Shaping a minibinder for a Haloplanus universal stress protein

The starting design is a 75-residue minibinder that lays a helix and a strand against its target, a universal stress protein from Haloplanus. All structures and outcomes here are computed, and none comes from an assay.

Target: MPRTHLVVVNDGHNLHSALDYTCETFPDDTIVGLYVDTADDGPRSIRWDDSATPATDWIDGHREEARRHFDDAQAVADKYGVTLETVAAFGKLTDVIRQYCTQHSITTVIVGTADRDAFSSYVVADDVTRIANTAPVPVVVV

Starting binder: GLSDFVKDEILVILLYFKSAERDVPEDEPVNEKVFPFFKDSGVSMEFTVKTKEDIEELIEELEEAYEELEEEENQ

Here is the predicted structure of the unmutated complex.
Amino acid sequence: MPRTHLVVVNDGHNLHSALDYTCETFPDDTIVGLYVDTADDGPRSIRWDDSATPATDWIDGHREEARRHFDDAQAVADKYGVTLETVAAFGKLTDVIRQYCTQHSITTVIVGTADRDAFSSYVVADDVTRIANTAPVPVVVV
Amino acid sequence: GLSDFVKDEILVILLYFKSAERDVPEDEPVNEKVFPFFKDSGVSMEFTVKTKEDIEELIEELEEAYEELEEEENQ
């Protein structure tokens, strides 16, 4: 049975440590980097069909943000000869993770602990707790 | 309502692939996967495309789906 691991690559989740652990531990498995963009209002607040510029700027910014995180994650994975699969998601972090695991055969969710920012530490700890309580698969906190 | 969240998910995917279409070289494989999930929709959608032609076809299908949802709400 193929094994697939979902690694959270959002800001504040120490993606370098998470990817080092995952690639070192599961080098022959499928590794998916998940970036979750939390757009509270969704695209309705930017719906300007008569003006392409605001909608274009909005999505270009979000896509650029996701690609930057994927590039950082891939740079770590390259050290292990691993090519990541990547998923750009939109929604709330814990809801997206739960739903993605429900729809796919995910073996493990890997999430890093807080970066050095004190504000980030509180938000990341809450996210980690929620992920651990709601994910339908084992969660590894790195 | 529920159709509003589904329209939001469609719009995110549509905009994302319109942005991607501008960057994708014509003769290279594409590997873009987008997963919007706005909890109140009760629906999750995921789209993966492998070629620029697939992106163009997906954009047309999503525009049609979005218009159909708009028409239903206006009736």

The binder's first strand pairs with the target backbone at Ala88 and Phe90, setting binder Phe35 and Phe37 against target Val96 and Gln99. Along the binder's first helix, Leu15 and Tyr16 cover target Ile59, while Ser19, Arg22 and Asp23 meet the target's Asp60 and Arg63. Each trial mutates the reference, meaning the best design so far.

Is S19N/K39N predicted to hurt binding? Yes, severely. Binder Ser19 hydrogen-bonds to target Asp60 and Arg63, and binder Lys39 leans on target Asp95 from a loop. The variant cannot be placed reliably, so the cause stays open.

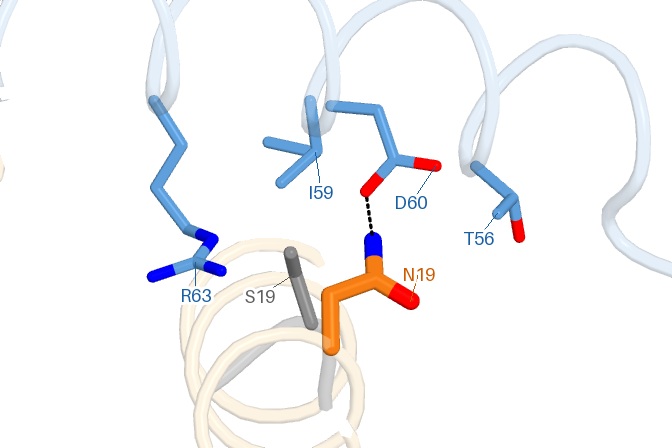
S19N near Asp60 and Arg63, with the old side chain gray, the new one orange and target residues blue. In every panel, a dashed line is a polar contact in that particular model; the description keeps to bonds found in a majority of the models.

Does the model expect better binding with A20L/E63K? Yes, and the pair enters the reference. Binder Leu20 rests against target Arg63, which alanine only grazes, perhaps covering the nonpolar part of that long side chain. Binder position 63, in the second helix, has no steady contact either way. The gain comes despite binder Asp8 losing its salt bridge to target Arg44.

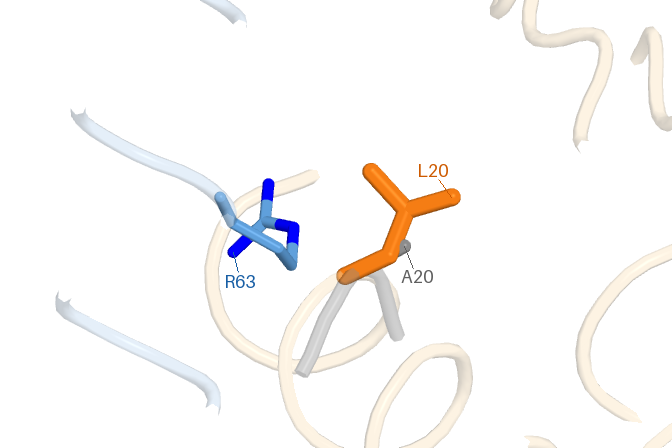
A20L beside target Arg63.

Should I prioritize I13L/D27G? Yes, predicted binding rises, and both are kept. Binder Leu13 just brushes target Phe90, and its helix neighbor Val12 regains contact with that ring, while loop position 27 stays unengaged. These small shifts leave the gain largely unexplained.

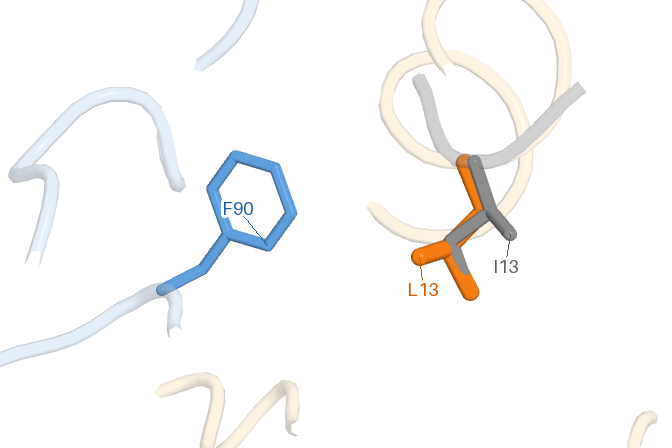
I13L beside target Phe90.

Before I order F35L/F37Y, should I expect it to hurt binding? Yes, badly. The backbone pairing survives, but binder Leu35 reaches only target Val87 and Tyr100, whereas phenylalanine spreads along the target helix from Val96 to His104. Binder Tyr37 also loses target Gln99. Poorer coverage of that helix is a likely cause.

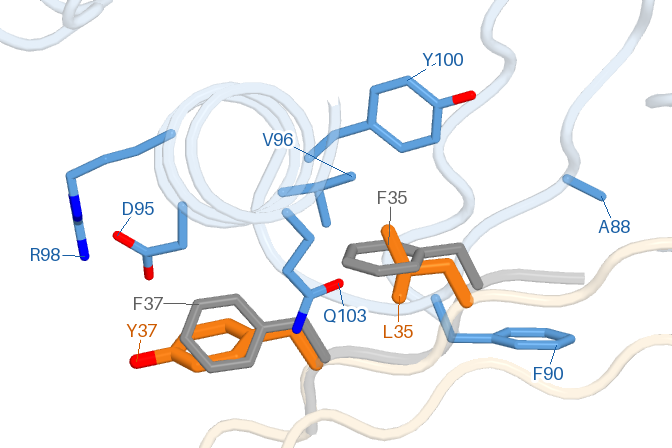
F35L/F37Y among target Phe90, Asp95, Val96 and Tyr100.

Is modelled binding better with L15W/Y16V? No, it is far worse. In the binder's first helix, Trp15 trades target Pro43 for Trp48 and Ala52, while Val16 falls short of target Arg63. Binder Val12 also loses target Trp58 and Phe90, suggesting that the redistributed bulk seats the helix less well.

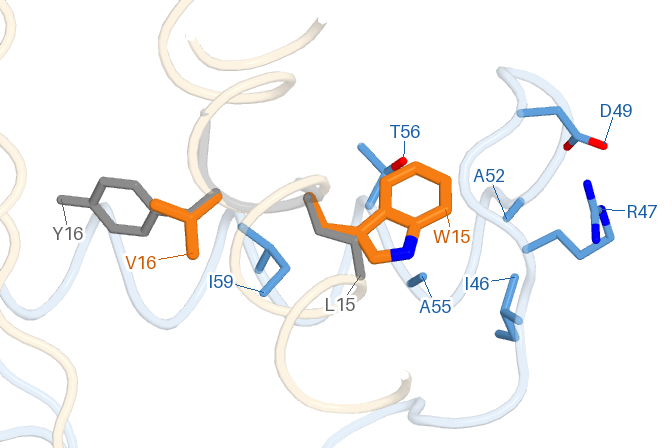
L15W/Y16V near target Ala52, Ala55 and Ile59.

Does Y16M/F35M deserve priority? No, predicted binding falls steeply, and no dependable complex emerges. Flexible chains replace the binder rings lying against target Ile59 and Phe90 on one side and Val96 and Tyr100 on the other. Those surfaces may need broad, rigid partners.

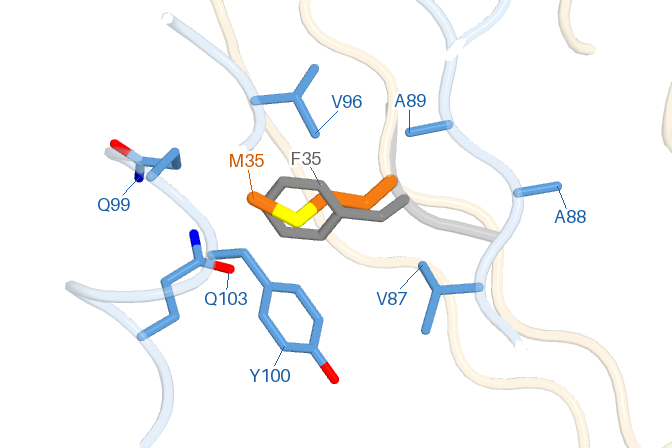
F35M near target Val96, Gln99 and Tyr100.

Would D23E/Y66N cost any predicted binding? Yes, it suffers. Binder Glu23 keeps the salt bridge to target Arg63 and also reaches Arg67, but binder Asn66 gives up tyrosine's contact with target Trp48, which binder Leu14 loses too. Uncovering the tryptophan may outweigh the added charge pairing.

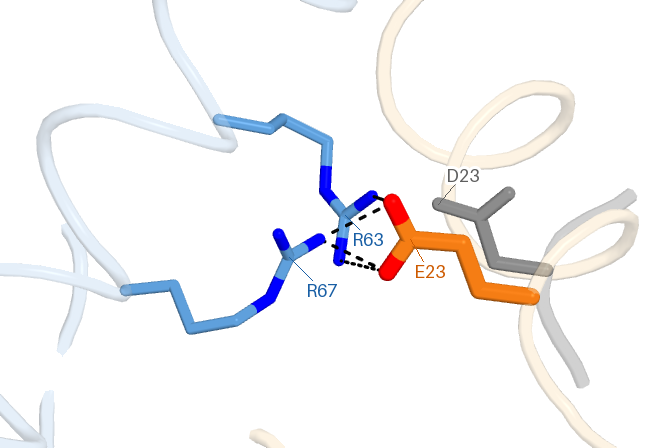
D23E with target Arg63 and Arg67.

Does L11G/P36A improve computed binding? Yes, and this becomes the reference. Binder Gly11 largely gives up leucine's contacts with the target loop from Ile46 to Trp48, but binder Val12 and Leu15 now reach that loop, so removing bulk may let it settle closer. Binder Ala36, in the strand, skims target Phe90 as proline does.

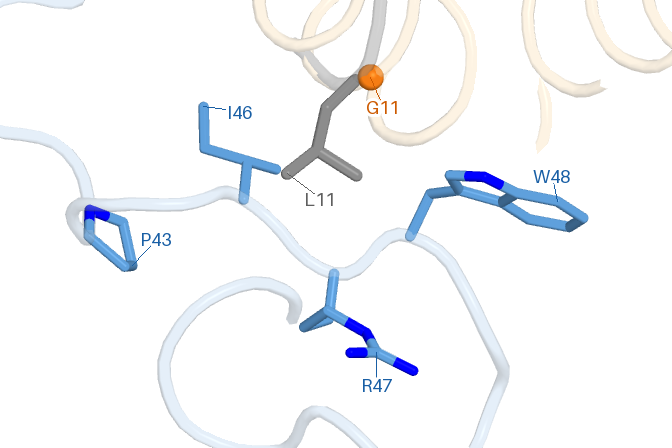
L11G beside target Ile46, Arg47 and Trp48.

Should L15V/F38Q move up my list? No, expected binding drops sharply. Binder Val15 keeps target Ala55 and Ile59 but misses Ile46, Trp48 and Trp58, and binder Gln38, in a loop, lets go of target Phe90. Both mutations remove nonpolar contact, so either could be responsible.

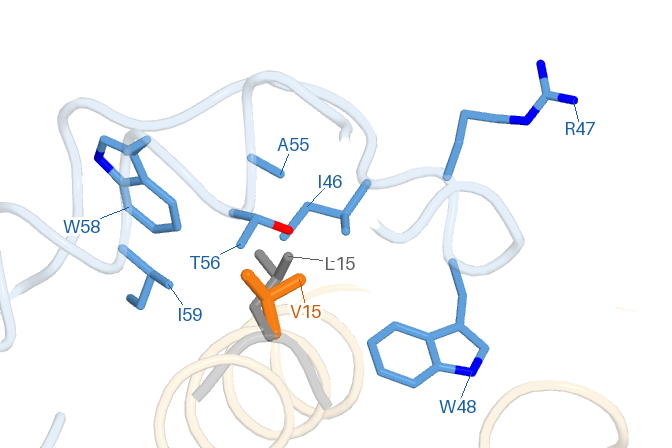
L15V among target Ile46, Trp48, Ala55, Trp58 and Ile59.

If I order S19E/A36F, is binding expected to suffer? Yes, greatly. Binder Glu19 loses serine's hydrogen bonds to target Asp60 and Arg63 and brings a negative charge close to Asp60. That repulsion plausibly outweighs binder Phe36's fuller contact with target Phe90, though the new ring may itself disturb the fit.

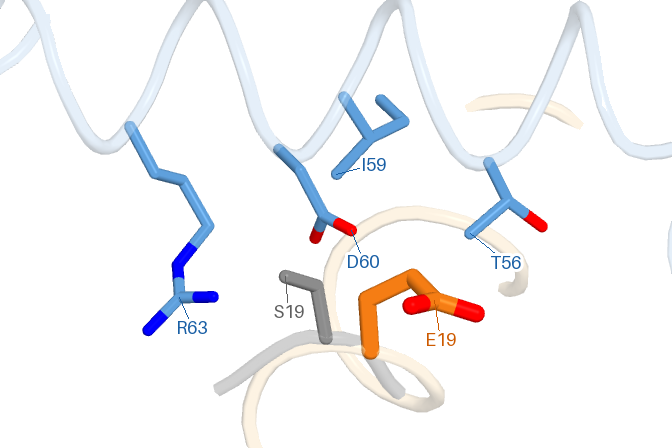
S19E near target Thr56, Ile59, Asp60 and Arg63.

Is the predicted grip tighter with L15I/Y16E? No, much weaker, and the binder's placement becomes uncertain. In the reference, binder Leu15 and Tyr16 cover the nonpolar patch around target Ile59. Burying a carboxylate there would probably be costly, and isoleucine's different branching may fit poorly.

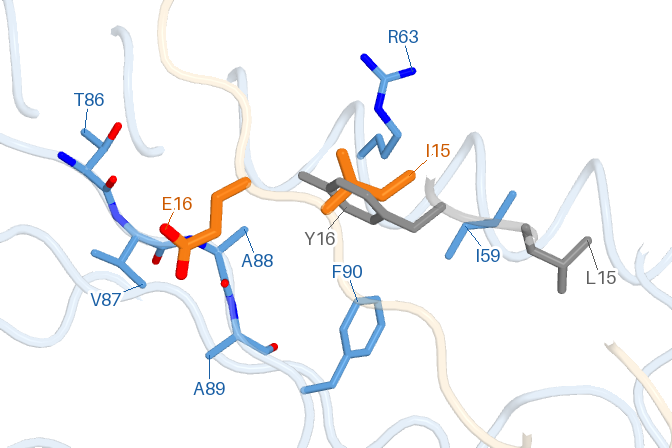
L15I/Y16E, laid onto the earlier design's pose, near target Ile59, Arg63 and Phe90.

Is F35I/A36I one to prioritize? No, modelled binding falls a long way. Binder Ile35 holds the strand pairing and touches target Val87, Ala89 and Tyr100, but leaves Val96, Gln99 and Gln103. Binder Ile36 meets target Phe90 as binder Phe38 loses it, which probably offers little compensation.

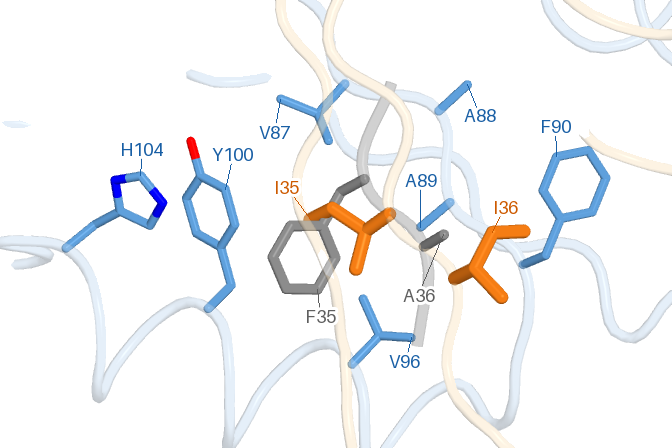
F35I/A36I near target Val87, Ala89, Phe90 and Tyr100.

Does K33E/F35I harm predicted binding? Yes, heavily. Binder Ile35 again misses much of the target helix, and binder Glu33 loses lysine's contact with target Val87 and the backbone hydrogen bond to Ala88. The recurrence casts suspicion on F35I without isolating it.

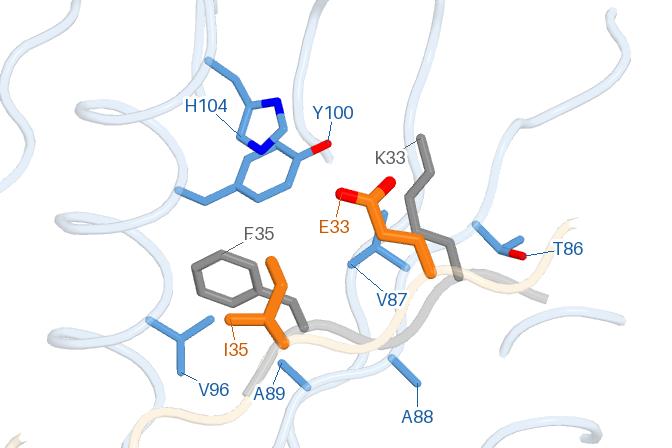
K33E/F35I near target Val87, Ala88 and Tyr100.

Does G27D/F37A bind better in the model? No, worse. Binder Ala37 keeps the backbone bond to target Phe90 and still touches Asp95 and Val96, but no longer Gln99. The missing ring may matter, although restoring binder Asp27, which has no steady contact, also undoes part of an earlier favorable pair.

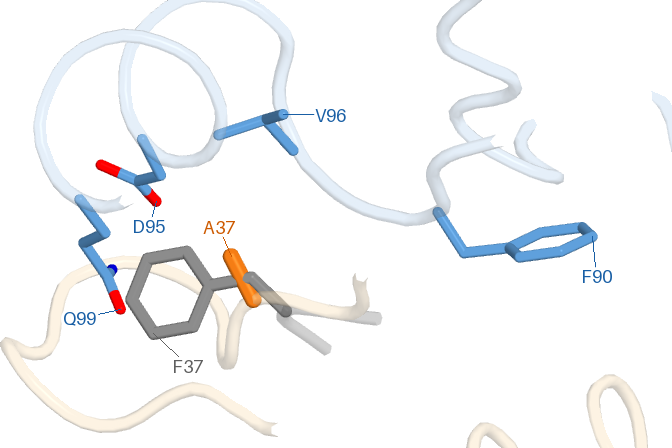
F37A near target Phe90, Asp95, Val96 and Gln99.

Should I favor making Y16L/E46H? No, computed binding is much poorer. Binder Leu16 retains target Ile59, Arg63 and Phe90 but loses His62. In the binder's second strand, His46 keeps a hydrogen bond to target His104 and also lies against it. Such modest changes do not explain so large a drop.

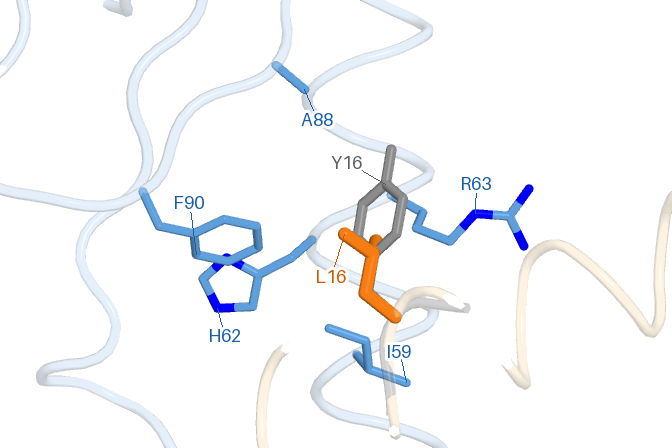
Y16L among target Ile59, His62, Arg63 and Phe90.

Before V12I/E46L goes on the order sheet, is it predicted to hurt? No, it helps, and both mutations carry forward. Binder Ile12 meets the same target Ile46, Trp58 and Phe90 as valine, perhaps filling the space better. Binder Leu46 exchanges a hydrogen bond for nonpolar contact with target His104, which binder Phe35 now reaches too.

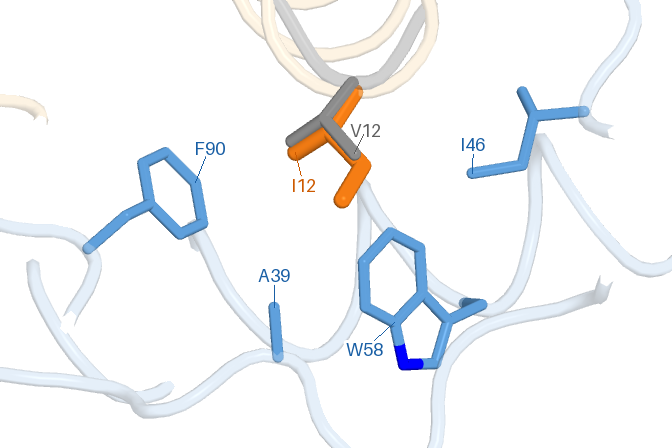
V12I among target Ile46, Trp58 and Phe90.

Is binding expected to improve with K18L/V43A? No, it is about the same, so the reference stands. Binder Leu18 lies against target Trp48 as lysine does, presumably because either offers a hydrocarbon surface. Binder loop position 43 makes no lasting contact in either form.

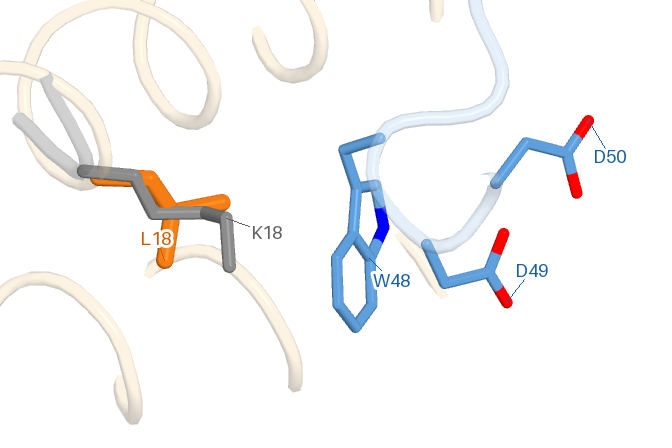
K18L beside target Trp48.

The best design carries L11G/V12I/I13L/A20L/D27G/P36A/E46L/E63K and is predicted to bind far better than the start, with a confidently modelled interface.

Final binder: GLSDFVKDEIGILLLYFKSLERDVPEGEPVNEKVFAFFKDSGVSMLFTVKTKEDIEELIEELKEAYEELEEEENQ

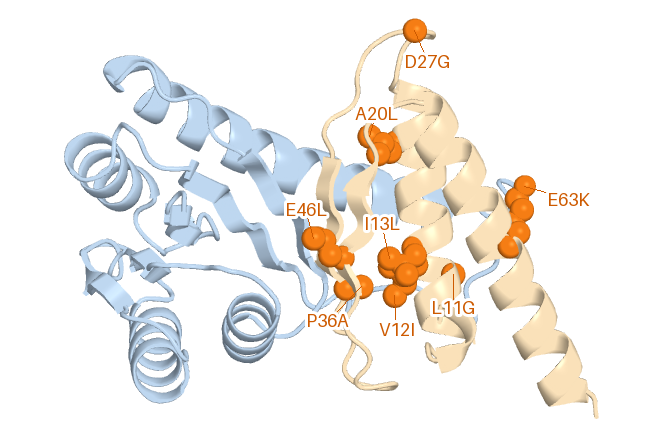
The final complex, with the target pale blue, the binder pale orange and side chains that differ from the start as orange spheres.

Because mutations come in pairs, preferences at single positions remain inferences. The predictions favor a binder strand paired with target Ala88 and Phe90, with binder Phe35 and Phe37 covering the target helix around Val96 and binder Phe38 against target Phe90. On the binder's first helix, they favor Ile12, Leu15 and Tyr16 over the target's nonpolar Ile46, Trp58, Ile59 and Phe90, with little bulk at binder position 11.

Around that core, the favored binder offers a small, polar Ser19 to target Asp60 and Arg63, Leu20 to target Arg63, Leu46 to target His104 and Tyr66 to target Trp48. The predictions argue against removing the binder's rings at 16, 35, 37, 38 or 66, reshaping its Leu15, and placing negative charge on the nonpolar patch or beside target Asp60.